Q: Which surface does this nanobody cover on its target, a helix-hairpin-helix domain-containing protein from Actinomycetes?

Target: MSAGARCLGRSLSAMSTTNDAGPVFDGVKIGRPATGALLAAGYRTLPDLPDDLDALLRLHGVGPKAVGLLHEALSSAP

Starting nanobody: QVQLQESGGGVVGPGGSLRLACAFSGRTEYLRSFAWFRQTPGEERDFVAAITWKSGKTSYGDFVEGRFTITRDNAKNTVNLQMNFLKPEDTADYYCAAGVTSSSRENYDYWGQGTQVTVSS

Co-folded model of the target and the binder:
């Protein structure tokens, strides 16, 4: 593989800050545990979320309240 | 604000075909599930078909029996229902619906006004 691909320091920073993301996911206040879980799973914005929001319940830290808040935000998005 | 508009309904003989289209507009980037339902006066709405946005999974009501196909046309922001081998019992108002999740308990968030399909000899 080319040596140039190994210079992406941004991926290390992203990994180191994932657990400190606070309670707001892309403008939706779902709480710190849920926000951290979504980011750790690779979701960064509302459009990144899967077709089936209930699939997120499998993530540790994501409960029905968080999924309900995400659903409400997606259906009410300006 | 999402708007849905059905088209393609009409009158056709038994064994005929129709292609329904559902055009969606507004804030569509969060839509993840699209469906067709049908209803005759005095009856509950029947599920016809659904398709998911990212995975493209489809599902159909039992009465469809392989005769209908749901598809998406990303270029036109439409969802289509190809209806083949139509029977008189397929006569109904057909509604498209859209939602922000494909979960099995999800009520669809947005509905169209309906388009009439009539199958008569």
């Amino acid at each position: 593989m080319s040596a140039g691909a190994r210079c992406l320091g941004r991926s290390l920073s992203a990994m180191s800050t994932t657990n400190d993301a606070g309670p707001v996911f892309d403008g939706v206040k779902i709480g710190r545990p849920a926000t951290g879980a979504l980011l750790a799973a690779g979701y960064r914005t509302l459009p990144d979320l899967p077709d089936d929001l209930d699939a997120l319940l499998r993530l540790h830290g994501v409960g029905p309240k968080a999924v309900g808040l995400l659903h409400e935000a997606l259906s009410s998005a300006p | 604000q999402v708007q849905l508009q059905e088209s393609g309904g009409g009158v056709v003989g038994p064994g005929g075909s129709l292609r329904l289209a559902c055009a969606f507009s507004g804030r569509t980037e969060y839509l993840r599930s699209f469906a067709w339902f049908r209803q005759t006066p005095g009856e509950e709405r029947d599920f016809v078909a659904a398709i998911t946005w990212k995975s493209g999974k489809t599902s159909y009501g039992d009465f469809v029996e392989g005769r209908f196909t749901i598809t998406r046309d990303n270029a036109k922001n439409t969802v289509n229902l190809q209806m083949n081998f139509l029977k008189p019992e397929d006569t109904a108002d057909y509604y498209c619906a859209a939602g922000v999740t494909s979960s099995s308990r999800e009520n669809y968030d947005y509905w169209g006004q309906g388009t009439q399909v009539t199958v008569s000899s």

A: It covers helices and adjoining loops in the target's C-terminal half. The structures and binding outcomes here are all predictions, with no experimental measurements behind them. Numbering runs sequentially along each chain, not by an antibody scheme.

Q: With the starting design as the current lead, is K54R in CDR2 likely to strengthen binding?

A: No, it probably weakens it. Lysine hydrogen-bonds to the target backbone at P47, D48 and L49. Arginine misses D48, and binder T52 and S55 each lose a bond to target D51. Lysine's compact tip may fit these carbonyls better.

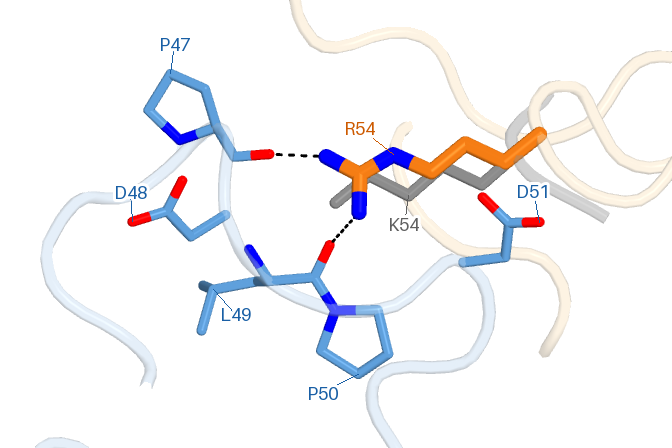
K54R near target residues P47 to D51, with the old side chain gray, the new one orange and the target's residues blue. Here and below, any dashes link polar atoms that lie close in one sampled model; the description keeps to bonds found in a majority of the models.

Q: Does T101Y in CDR3 bring stronger binding?

A: No, predicted binding weakens sharply. Threonine bonds to the backbone of target D51 and L53 and rests against L53. With tyrosine no reliable complex emerges, perhaps because the ring lacks room.

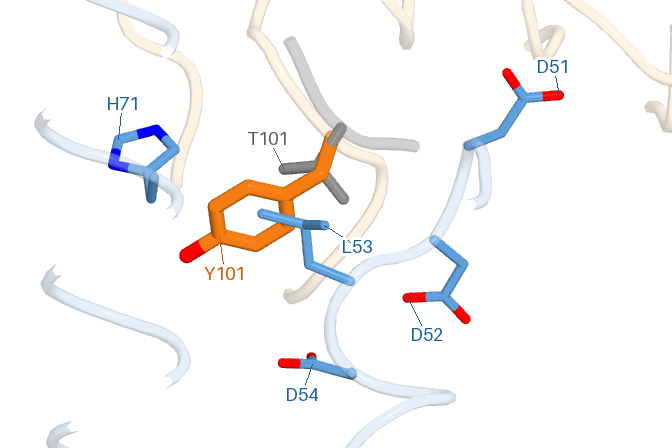
T101Y with target D51, L53 and H71.

Q: Does D109N in CDR3 leave binding better or worse?

A: Neither; predicted binding is about equal. Aspartate's hydrogen bond to target H71 gives way to a glancing contact with target S75, and binder V100 loses touch with H71. The lead keeps D109.

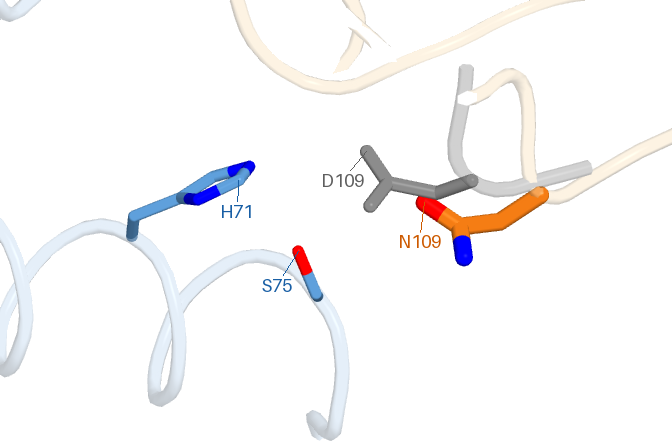
D109N with target H71 and S75.

Q: Is the T52Y variant worse at binding than the current lead?

A: Yes, far worse in the prediction. This CDR2 threonine sits against target D51 and hydrogen-bonds to it. The variant has no convincing placement, suggesting that tyrosine crowds the site.

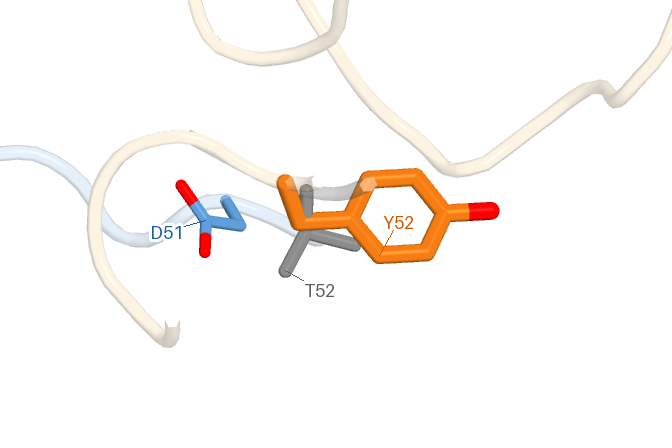
T52Y with target D51.

Q: Does Y30N in CDR1 lose or gain affinity?

A: It loses predicted affinity. Tyrosine covers a hydrophobic patch formed by target L46, P47 and L74. Asparagine reaches only L74, and binder T52 loses its bond to target D51.

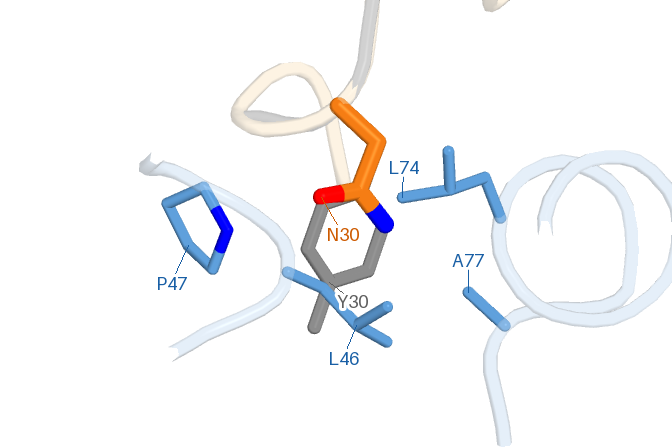
Y30N with target L46, P47, L74 and A77.

Q: Is Y30A likely to strengthen binding?

A: No, it probably weakens it. Alanine also retains only target L74. Since polar and nonpolar replacements both fall short, the ring's reach seems to matter.

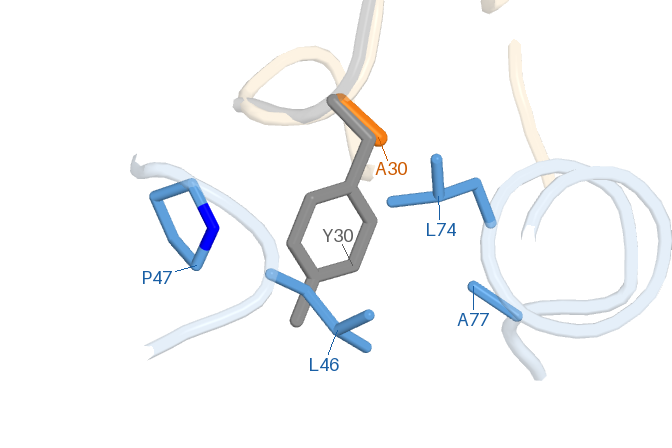
Y30A with target L46, P47, L74 and A77.

Q: Does S55T in CDR2 make binding stronger?

A: No, modelled binding matches the lead, which keeps serine. Both residues bond to target D51 through backbone and hydroxyl, and the extra methyl adds nothing evident.

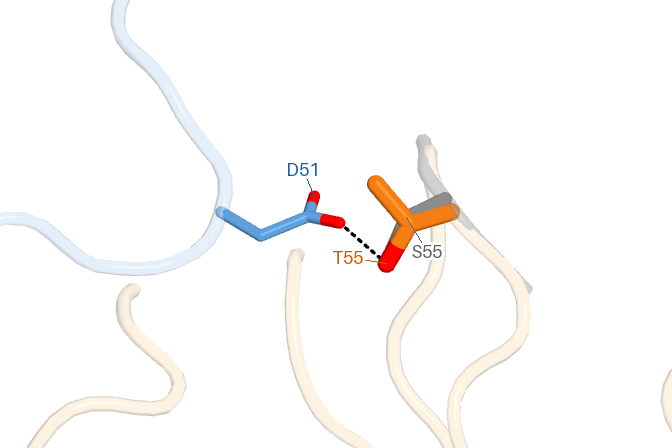
S55T with target D51.

Q: Does E106Y in CDR3 leave binding better or worse?

A: Better, as predicted, so this variant becomes the current lead. Glutamate has no steady contact, whereas tyrosine lies against target H71. Binder S103 and D109 also gain hydrogen bonds to target D54 and S75, respectively. A ring plausibly suits the flat histidine, and removing negative charge near an acidic surface may help.

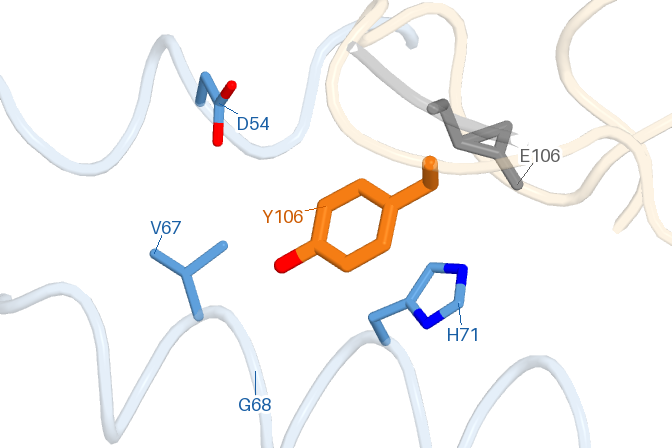
E106Y with target D54, V67, G68 and H71.

Q: With Y106 in place, is the D109N variant worse than the current lead?

A: No, it is predicted to bind better, and it is carried forward. Both residues bond to target S75, and binder R27 loses a bond to the target's L74 backbone, so the contacts don't explain the gain. The same substitution is neutral alongside E106, so its effect appears to depend on its neighbours.

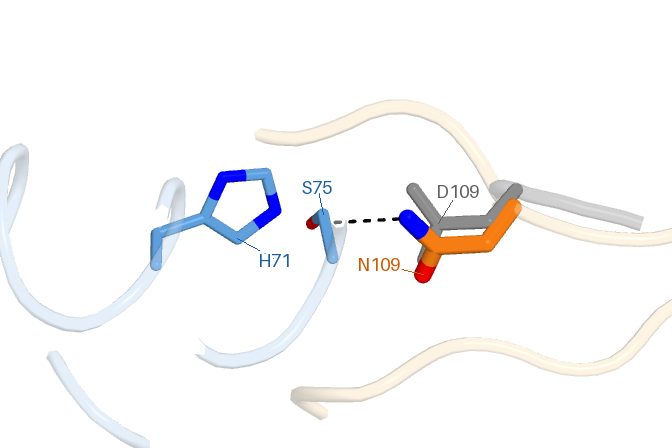
D109N with target H71 and S75.

Q: Does V100K in CDR3 lose or gain affinity?

A: It loses a great deal of predicted affinity. Valine nestles against target L74, while the lysine variant finds no dependable binding position. A long, charged side chain probably suits this hydrophobic spot poorly.

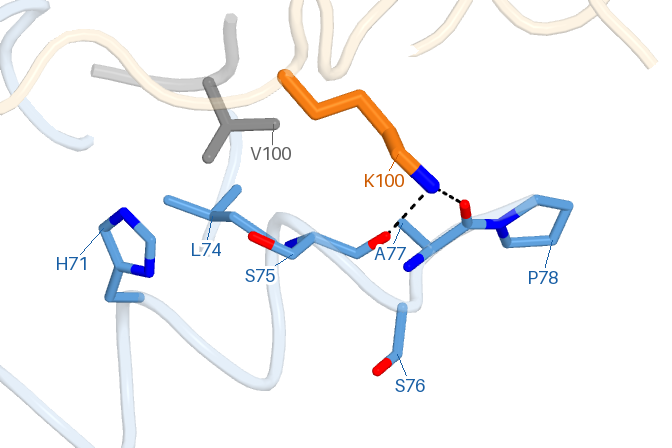
V100K with target H71, L74 and S75.

Q: Is R27F in CDR1 likely to strengthen binding?

A: Yes, likely, and it joins the lead. Arginine touches target P78 and bonds to its backbone. Phenylalanine gives up that bond but lies against both A77 and P78, while binder Y30 regains contact with target L46. These nonpolar terminal residues seem to favor a hydrophobic partner.

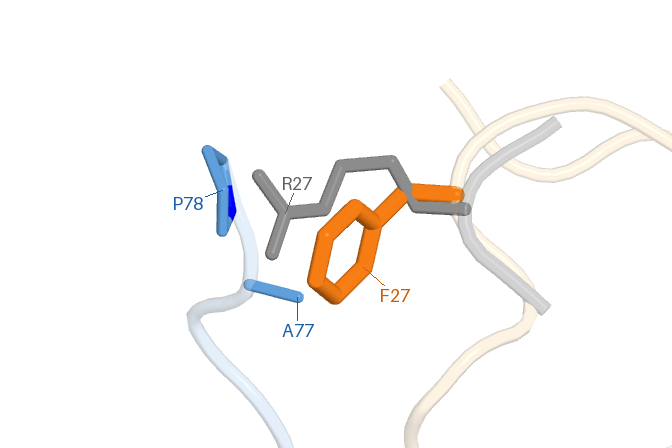
R27F with target A77 and P78.

Q: Does R32Y, also in CDR1, bring stronger binding?

A: No, computed binding weakens greatly. Arginine bonds to the backbone of target P47 and lies against D51, but the variant cannot be placed with confidence. Arginine's reach and positive charge probably suit this acidic loop.

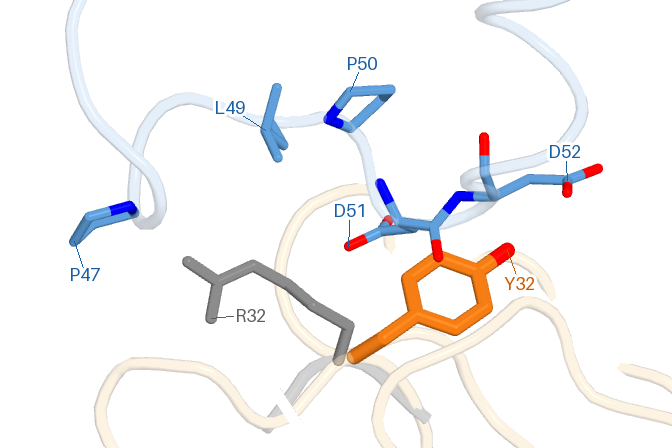
R32Y, laid onto the earlier design's pose, with target P47, L49 and D51.

Q: Does W53P in CDR2 leave binding better or worse?

A: Worse, by prediction. Either residue only grazes target D51. However, binder K54 loses its bond to target P47 and binder S103 its packing against target D54, although binder S102 gains contact with D51. Proline may distort the loop that positions K54.

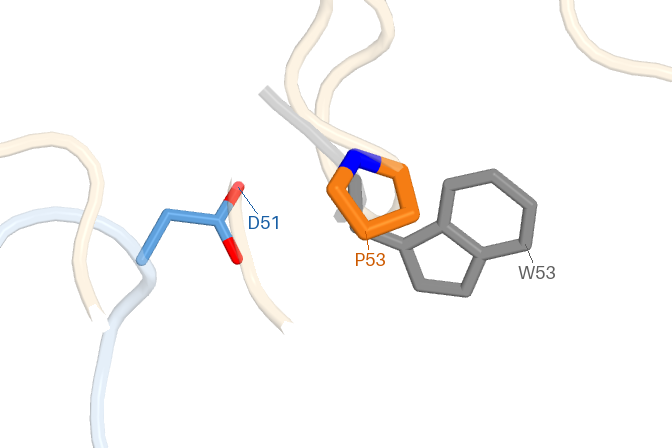
W53P with target D51.

Q: Is the Y106W variant worse at binding than the lead?

A: No, they are predicted to be comparable, and tyrosine stays. Tryptophan keeps the contact with target H71, adds a hydrogen bond to it and reaches target V67. Binder S102 gains packing against target D51, while binder S103 loses it against target D54. Either ring seems sufficient.

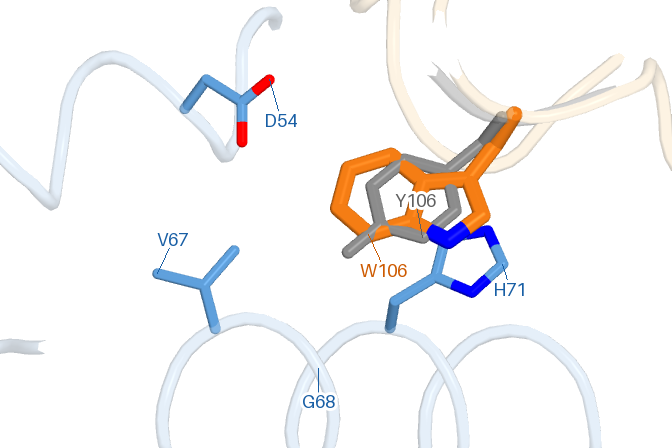
Y106W with target D54, V67, G68 and H71.

Q: Does Y106E lose or gain affinity?

A: It loses predicted affinity heavily. The ring against target H71 is gone, and no trustworthy complex remains. Repulsion from target D54 may contribute, but the starting design docks with this same glutamate, so the size of the loss is unexplained.

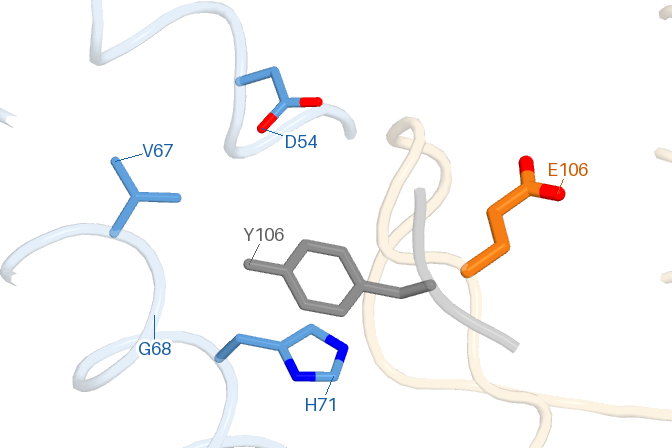
Y106E with target D54, V67, G68 and H71.

Q: Is Y110T in CDR3 likely to strengthen binding?

A: No, it is probably neutral, and the lead is unchanged. Tyrosine now only brushes target S75 and threonine makes no lasting contact, so there seems little to lose.

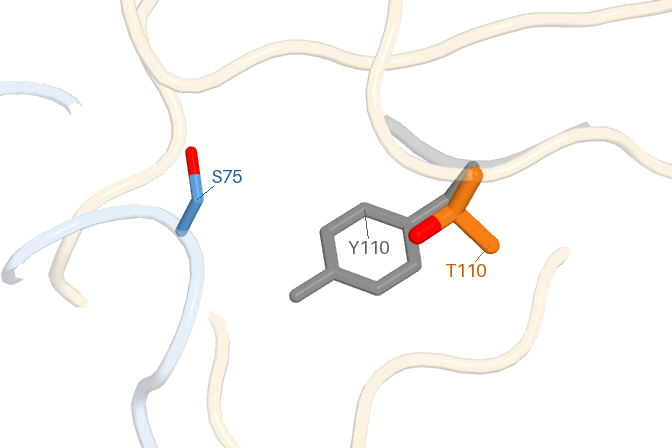
Y110T with target S75.

Q: Does S102N in CDR3 make binding stronger?

A: No, binding is expected to weaken. The backbone-to-backbone bond with target D51 survives, but serine's side-chain bonds to the backbone of target D51 and D52 disappear. Asparagine may be too long to reproduce them.

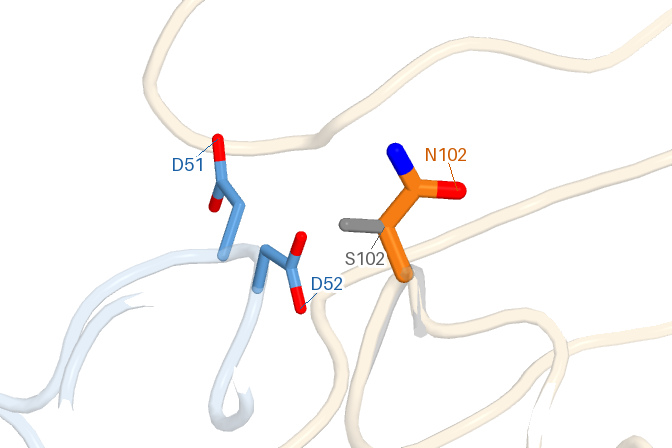
S102N with target D51 and D52.

Q: Does E29N in CDR1 leave binding better or worse?

A: Neither; modelled binding looks about equal, and glutamate stays. Contact with target P47 becomes marginal and binder S103 loses its packing against target D54, apparently at little cost.

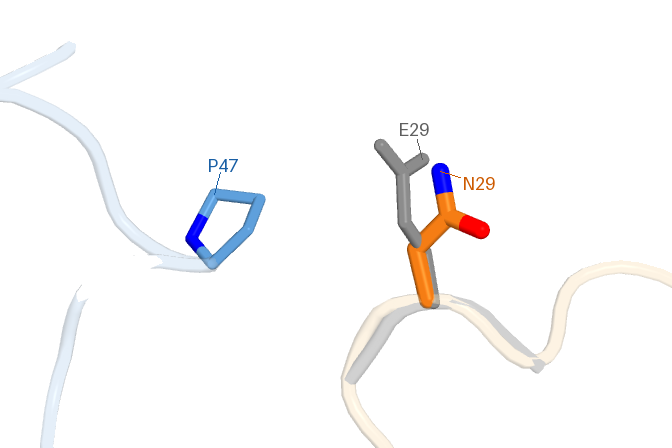
E29N with target P47.

Q: Which design comes out best overall?

A: R27F/E106Y/D109N, which is predicted to bind far better than the starting nanobody and has a confidently modelled interface.

Its sequence: QVQLQESGGGVVGPGGSLRLACAFSGFTEYLRSFAWFRQTPGEERDFVAAITWKSGKTSYGDFVEGRFTITRDNAKNTVNLQMNFLKPEDTADYYCAAGVTSSSRYNYNYWGQGTQVTVSS

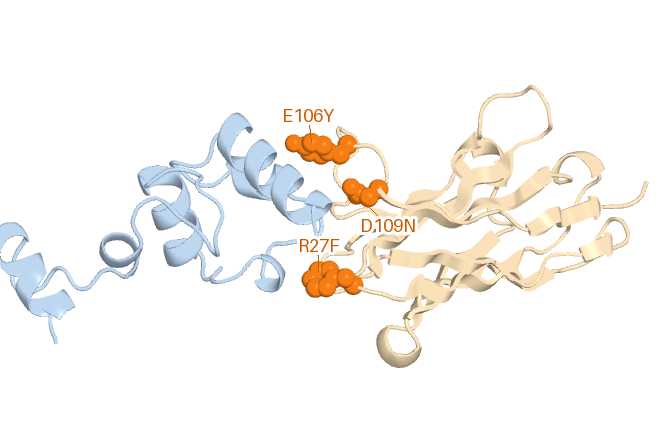
The whole final complex, with the target pale blue, the binder pale orange and the R27F/E106Y/D109N side chains as orange spheres.

Q: What does this target want from a binder?

A: The predictions favor a close-fitting polar network around target D51 and the nearby backbone. On the binder, that means positive R32 and K54, plus small hydroxyl side chains at 52, 55, 101 and 102. Binder S103 hydrogen-bonds to target D54, and binder R105 forms a salt bridge with it.

Around that network, they favor hydrophobic cover: binder Y30 over target L46, P47 and L74, binder V100 against L74, and binder F27 against target A77 and P78. Binder position 106 does best with an aromatic ring against target H71, and with tyrosine there, neutral N109 is preferred to aspartate beside target S75.

Binder positions 29 and 110 look more tolerant. The predictions argue against tyrosine at 32, 52 or 101, longer replacements at 54 or 102, small residues at 30, proline at 53, lysine at 100 and glutamate at 106.